The target was a leucine-rich repeat domain-containing protein from Salmonella enterica.

Target sequence: MFDLIKHLNENDIEHTVSDLGNITVTGNLDLRHVSGVDALPDNLTVVGALNLSYTSITNLPDNLTFSSLDLRDTSITNLPDNLTVGEVVFLSRSSTITIPDNFSGTTVFLDA

Starting nanobody, numbered sequentially along the chain: EVQLVESGGGLVQAGGSLRLSCVASGITLEDYITAWYRQPPGNERDWVATIYGSSKVYADSVKGRFTVSRDNAKNTLYLQMNSLEPEDTATYYCWDFGENIWGQGTLVTVSS

Backbone model:
């Protein structure tokens, strides 16, 4: 399982950890092309942009919060109904992802 | 330092046209997902259009009237706005996903 805290520390990415162990990344988190990103911890907050494109992730964690999210070229098949979306989610035009009826963000489908 | 600087806003009569520009420095626009947003007076910011590579996507409210484009030699993003309506009155912002950077905005006022 991907060790997000180790990654954040090794790359000097500013973050906080709550008393319950919940991680907040105070800016952007770019995991594009990072090997081994197969999962993220529940209750993760990324204040800015979260880039998960071209990762091996198959499921988004519970209660994920972000401003914008890039999911192009991942194996994600659905967006959970408990996301907190500031602006937008980018998806591959070829994606067959299931989007919840009550999804509050903008979805934008892009060519590769 | 990354900067996005919008220009081209102004007062225009309904049915008219304007072209907005967004000059980028510190990033190469060709490599990034970039977008136009707009904020009507007293309202939340709304997505207008996104460009990445040759892929262009528009909000339903502007489809067929607005065209986003990029001049790679000038590192400039454009929004051509035709058949303007009073409802298009807003401050228009250029945005970059990768750095999560917004421009200062340029005001478009469409009079009836």
């Amino acid at each position: 399982m991907f060790d997000l805290i180790k990654h954040l520390n090794e790359n000097d990415i500013e973050h906080t950890v709550s008393d319950l162990g919940n991680i907040t990344v105070t800016g952007n988190l770019d995991l594009r092309h990072v090997s081994g990103v197969d999962a993220l911890p529940d209750n993760l907050t990324v204040v800015g942009a979260l880039n998960l494109s071209y990762t091996s992730i198959t499921n988004l964690p519970d209660n994920l919060t972000f401003s914008s999210l890039d999911l192009r070229d991942t194996s994600i098949t659905n967006l959970p109904d408990n996301l907190t979306v500031g602006e937008v989610v980018f998806l591959s035009r070829s994606s067959t992802i299931t989007i919840p009826d009550n999804f509050s963000g903008t979805t934008v489908f892009l060519d590769a | 330092e990354v900067q996005l600087v919008e220009s081209g806003g102004g007062l225009v009569q309904a049915g008219g046209s304007l072209r907005l520009s967004c000059v980028a420095s510190g990033i190469t626009l060709e490599d990034y997902i970039t977008a136009w947003y707009r904020q009507p007076p007293g309202n939340e910011r709304d997505w207008v259009a996104t460009i990445y590579g040759s892929s262009k996507v528009y909000a339903d409210s502007v489809k067929g009237r607005f065209t986003v484009s990029r001049d790679n030699a000038k590192n400039t993003l454009y929004l051509q706005m035709n058949s303007l309506e009073p409802e298009d009155t807003a401050t228009y912002y250029c945005w970059d996903f990768g750095e999560n950077i917004w421009g200062q905005g340029t005001l478009v006022t469409v009079s009836s």

Every structure and binding effect described here was predicted by computation, not measured.

## Round 1: Ser55Tyr

Ser55Tyr, in the binder's CDR2, came out far behind the starting design in the prediction. The serine had rested against target Asp111 and hydrogen-bonded to its backbone. With tyrosine, the binder could not be placed reliably, perhaps because the ring was too bulky for that spot.

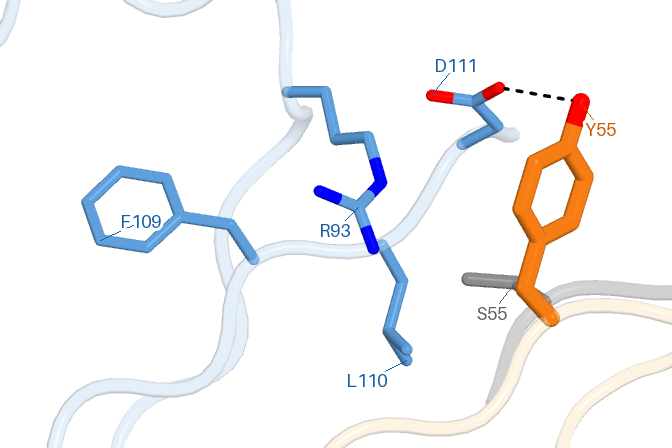
Ser55Tyr near target Arg93, Leu110 and Asp111, with the old side chain gray, the new one orange and target residues blue. These views use one predicted model apiece and draw its polar contacts as dashes; the text counts only contacts that most of the models share.

## Round 2: Phe97His

Phe97His, in CDR3, left the design behind in the prediction. Phenylalanine had covered target Ala49, Asn51, Ser68, Leu69, Asp70 and Phe90. Histidine hydrogen-bonded to Ser68 but lost Ala49, Asn51 and Leu69, suggesting that broad nonpolar coverage was worth more here than an added polar bond.

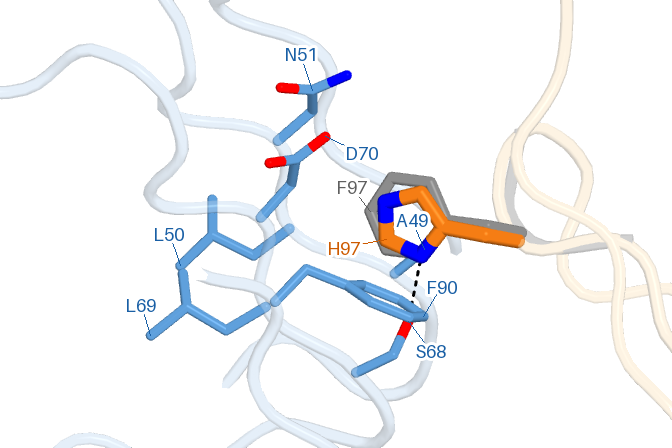
Phe97His beside target Ala49, Asn51, Ser68, Leu69, Asp70 and Phe90.

## Round 3: Ser55Met

With Ser55Met, the binder fell far behind in the prediction. As with tyrosine, the serine's hold on target Asp111 gave way to an uncertain binding mode. Methionine is flexible, but it may have been too long, and it is a poor substitute for a hydrogen-bonding hydroxyl.

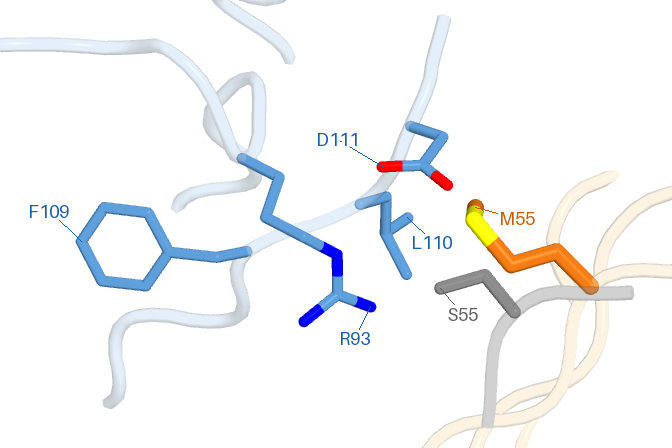
Ser55Met near target Arg93, Leu110 and Asp111.

## Round 4: Glu99Leu

The CDR3 substitution Glu99Leu came out behind in the prediction. Both residues made a backbone hydrogen bond to target Asn28, so the contacts did not explain the loss.

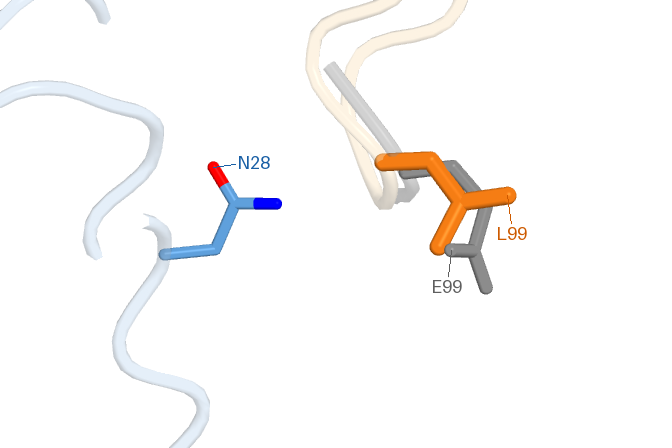
Glu99Leu beside target Asn28.

## Round 5: Ser55Asp

Ser55Asp came out ahead in the prediction and became the best design so far. Aspartate kept the serine's contact with target Asp111, including the hydrogen bond to its backbone, while adding a salt bridge to target Arg93 and contact with Leu110. Pairing a short acidic side chain with the arginine apparently outweighed the nearby negative charge of Asp111.

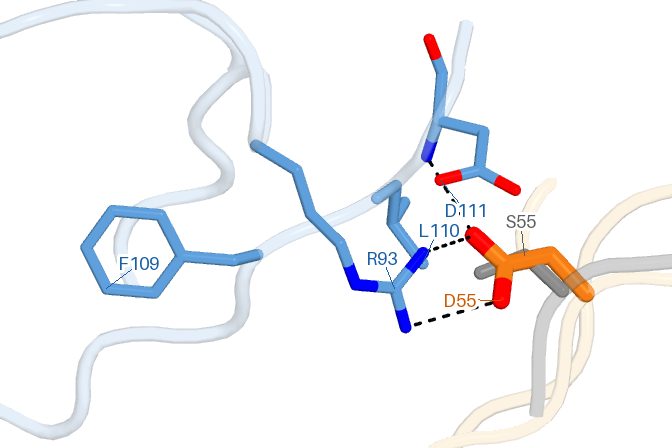
Ser55Asp near target Arg93, Leu110 and Asp111.

## Round 6: Thr50Pro, Gly53Arg and Gly98Asp

Together, Thr50Pro and Gly53Arg in CDR2 and Gly98Asp in CDR3 moved the design ahead in the prediction, and all three were carried forward. Thr50 had leaned on target Val108, whereas proline met Phe90, a suitable partner for its nonpolar ring. Position 53 made no lasting contact before or after. Gly98 had grazed target Asn28, and the aspartate lay near target Asp30, a potentially repulsive pairing.

Elsewhere, binder Lys56 gained a backbone hydrogen bond to target Arg93, while binder Trp47 lost target Thr106 and binder Asp55 no longer rested against Asp111. No single substitution could be credited with the gain.

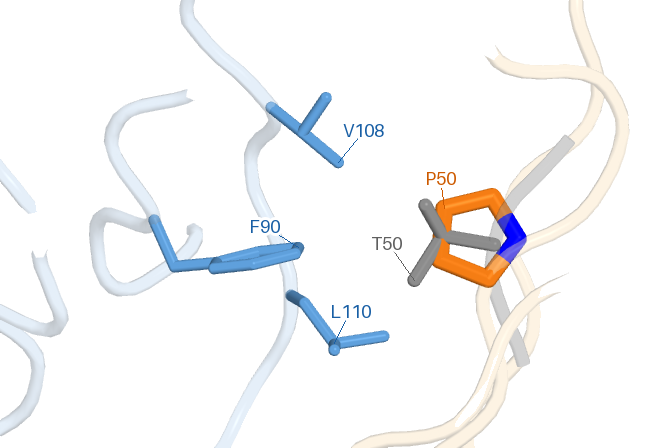
Thr50Pro near target Phe90, Val108 and Leu110.

## Round 7: Trp95Tyr

In the prediction, the CDR3 substitution Trp95Tyr landed far behind the best design so far. Tryptophan had lain against target Ser68 and Phe90, while tyrosine offered only a hydrogen bond to Ser68. Binder Pro50 also lost Phe90, and binder Asp98 was no longer close to target Asp30. The larger ring was probably needed to cover Phe90, and as in round 2, a bond to Ser68 did not compensate.

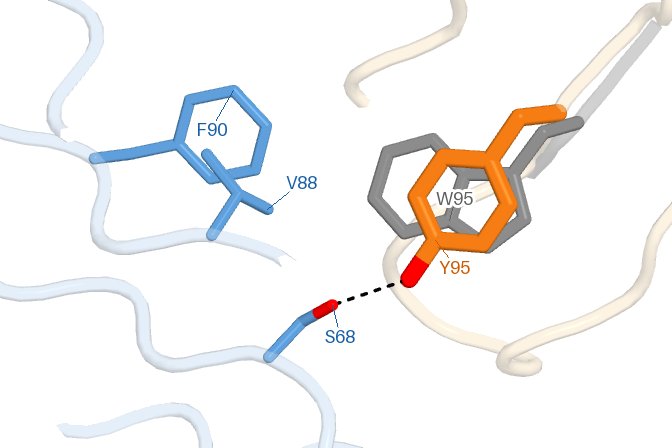
Trp95Tyr beside target Ser68, Val88 and Phe90.

## Round 8: Ile51Val, Tyr52Trp and Phe97Leu

Combining Ile51Val and Tyr52Trp in CDR2 with Phe97Leu put the binder far behind in the prediction. Position 51 still only brushed target Leu110, and tryptophan met the same target residues as Tyr52: Arg72, Leu110 and Ala112. Leucine, like histidine before it, lost target Ala49, Asn51 and Leu69, although binder Pro50 gained target Val108 and binder Asp55 settled against Asp111 again. Reduced coverage at position 97 was a plausible cause, but it was not isolated.

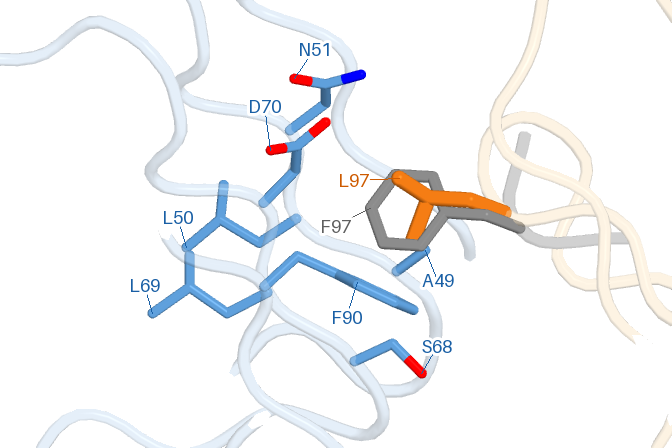
Phe97Leu beside target Ala49, Asn51, Ser68, Leu69, Asp70 and Phe90.

## Round 9: Asp31Thr, Ile33Pro and Lys56Tyr

A variant with Asp31Thr and Ile33Pro in CDR1 and Lys56Tyr in CDR2 came out far behind in the prediction, with no dependable model of the complex. Asp31 had made no persistent contact, Ile33 had touched target Arg72, Phe90 and Leu110, and the backbone of Lys56 had bonded to target Arg93. Proline may have distorted the backbone and removed useful nonpolar contact, though the other substitutions could have contributed.

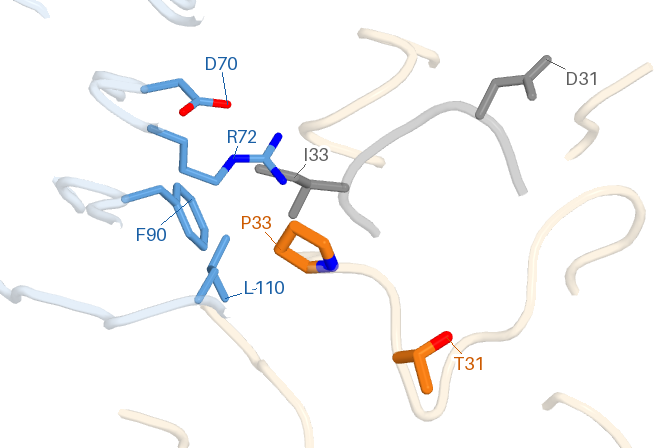
Ile33Pro and Asp31Thr, with target Asp70, Arg72, Phe90 and Leu110.

## Round 10: Lys56Ile

Lys56Ile came out about level in the prediction and was not kept. The hydrogen bond to target Arg93 survived, as it ran through the binder's backbone. The lysine's charge seemed to contribute little.

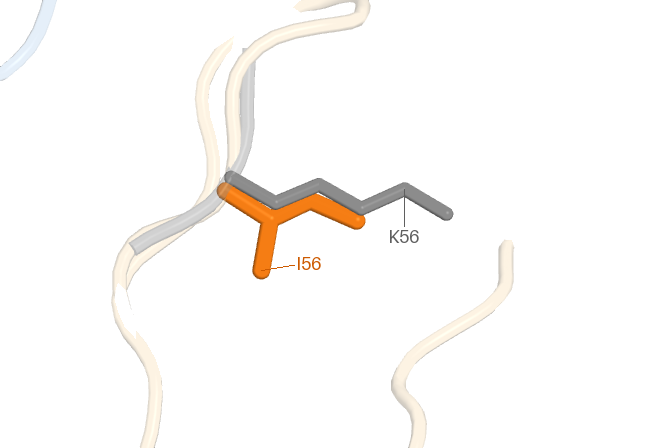
Lys56Ile, with no target residue near enough to be drawn.

## Round 11: Asp55Thr

The prediction placed Asp55Thr far behind the best design so far. Threonine touched target Leu110 and Asp111 and hydrogen-bonded to the latter, but the salt bridge to Arg93 disappeared. Binder Tyr52 also lost target Leu110 and Ala112, while binder Pro50 gained Val108. Being small and polar was apparently not enough to replace aspartate, even though threonine removed the like-charge pairing with Asp111.

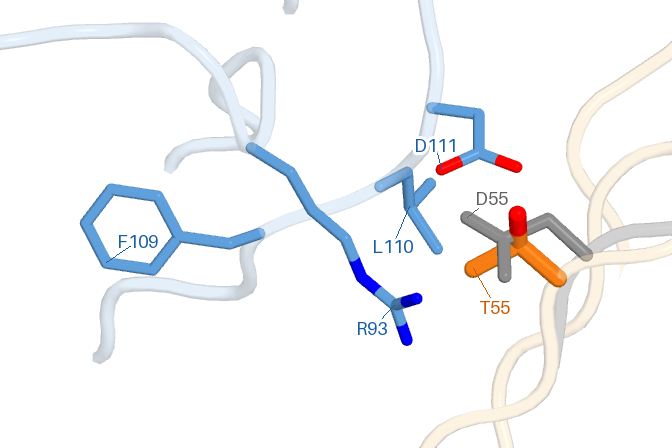
Asp55Thr near target Arg93, Leu110 and Asp111.

## Round 12: Tyr52Arg, Asp55His and Phe97Tyr

Tyr52Arg, Asp55His and Phe97Tyr together fell far behind in the prediction, and the binder's position became uncertain. The substitutions put a positive charge where tyrosine had met target Arg72, removed the acidic partner of target Arg93, and added a hydroxyl to the closely surrounded ring at position 97. Any of these might have done the damage.

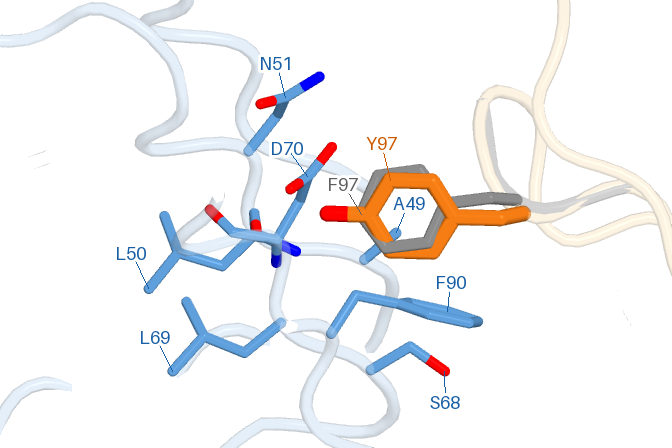
Phe97Tyr laid onto the earlier design's pose, near target Ala49, Asn51, Ser68, Asp70 and Phe90.

## Round 13: Asp55Thr, Phe97Tyr and Glu99Asp

The combination of Asp55Thr, Phe97Tyr and Glu99Asp finished far behind in the prediction. No trustworthy arrangement emerged, so the fate of the earlier contacts, including the backbone bond from binder Glu99 to target Asn28, was unknown. Since Asp55Thr had been very costly alone, the result said little about the other two substitutions.

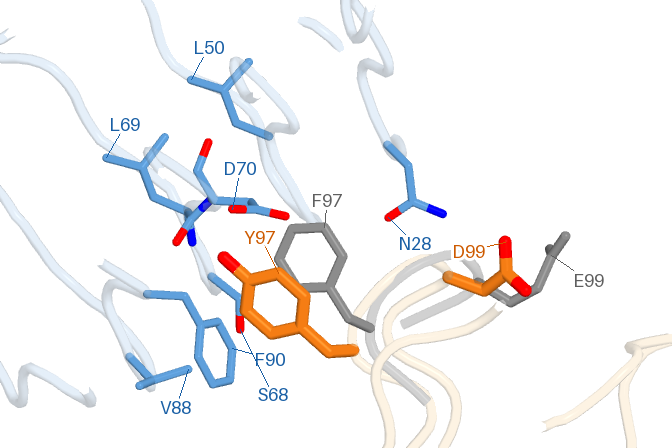
Phe97Tyr and Glu99Asp laid onto the earlier design's pose, near target Asn28, Ser68, Asp70 and Phe90.

## Round 14: Tyr32Arg

Tyr32Arg, in CDR1, came out ahead in the prediction and joined the best design so far. Neither side chain made sustained contact with the target, leaving the gain unexplained. An effect on loop shape or overall charge was possible.

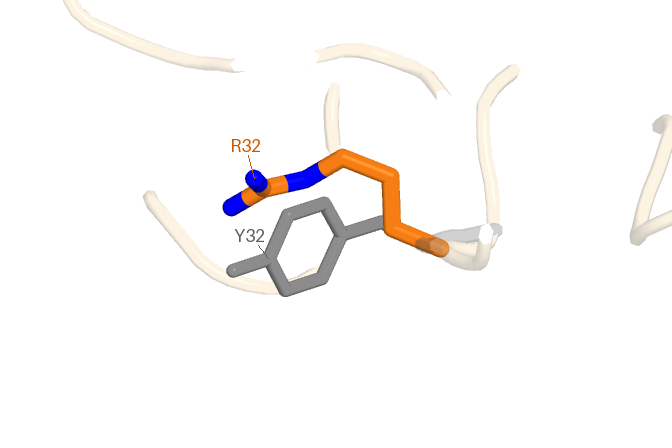
Tyr32Arg, with no target residue within drawing range.

## Round 15: Asn100Arg

Asn100Arg, in CDR3, dropped the design far behind in the prediction. Asparagine had touched target Gly48. Arginine kept that contact, reached and hydrogen-bonded to target Ser67, and formed a salt bridge with Glu87, while binder Trp47 regained target Thr106.

However, the binder's framework Arg45 lost its own salt bridge to Glu87, and binder Val57 lost target Val108 and Leu110. The new arginine seemed to compete for an acid that was already paired, at the expense of nonpolar contact elsewhere.

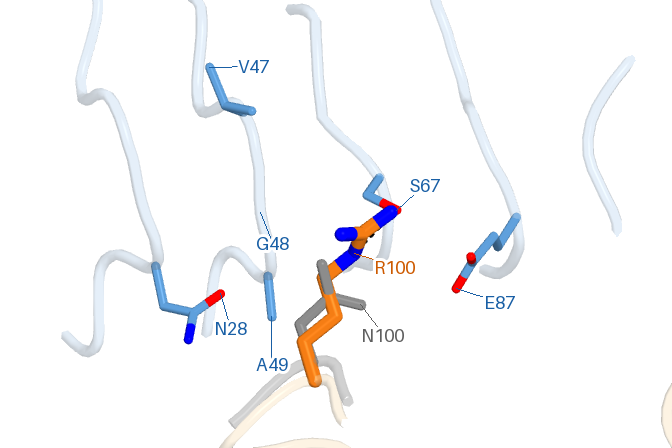
Asn100Arg near target Gly48, Ser67 and Glu87.

## Round 16: Phe97Asp

With Phe97Asp, the design came out far behind in the prediction, and no convincing complex was found. The phenylalanine's broad contact was probably lost, and a negative charge would have faced target Asp70 and the nonpolar Phe90.

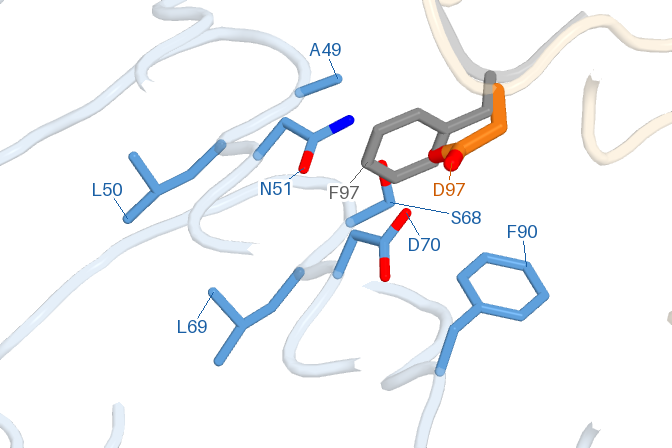
Phe97Asp beside target Ala49, Asn51, Ser68, Leu69, Asp70 and Phe90.

## What the predictions favored

The best design overall came from round 14 and carried Tyr32Arg, Thr50Pro, Gly53Arg, Ser55Asp and Gly98Asp. It came out far ahead of the starting nanobody in the prediction, with a confidently modelled interface.

Final sequence: EVQLVESGGGLVQAGGSLRLSCVASGITLEDRITAWYRQPPGNERDWVAPIYRSDKVYADSVKGRFTVSRDNAKNTLYLQMNSLEPEDTATYYCWDFDENIWGQGTLVTVSS

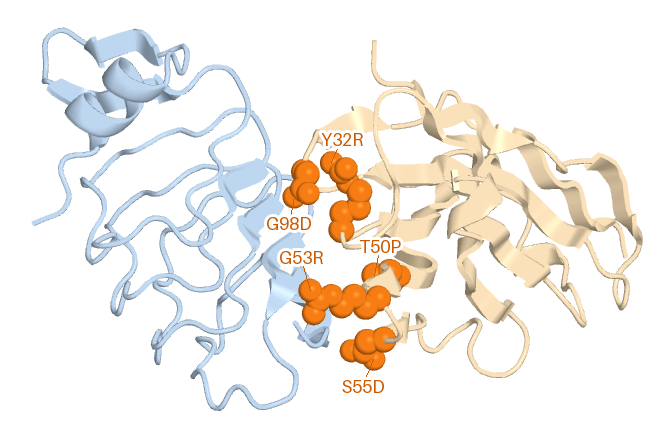
The whole final complex, with the target pale blue, the binder pale orange and side chains that differ from the start as orange spheres.

The predictions favored broad nonpolar coverage of the target's strands. Binder Phe97 and Trp95 supplied large aromatic rings around target Ser68 and Phe90, with Ile33 and Pro50 also meeting Phe90. Binder Trp47 and Val57 covered target Val108, and Tyr52 lay against target Arg72, Leu110 and Ala112.

On the flanking loops, the predictions favored paired charges: the short acidic binder Asp55 with target Arg93, and binder Arg45 with target Glu87, which binder Trp102 also touched. Binder positions 56, 98 and 99 bonded through their backbones, yet only 56 was shown to tolerate a nonpolar replacement. Arginine was preferred to tyrosine at binder position 32, for no visible reason.

The changes to avoid, by these predictions, were smaller or more polar side chains at binder positions 95 and 97, bulky or uncharged replacements for Asp55, leucine at 99, and an arginine at 100 competing for target Glu87.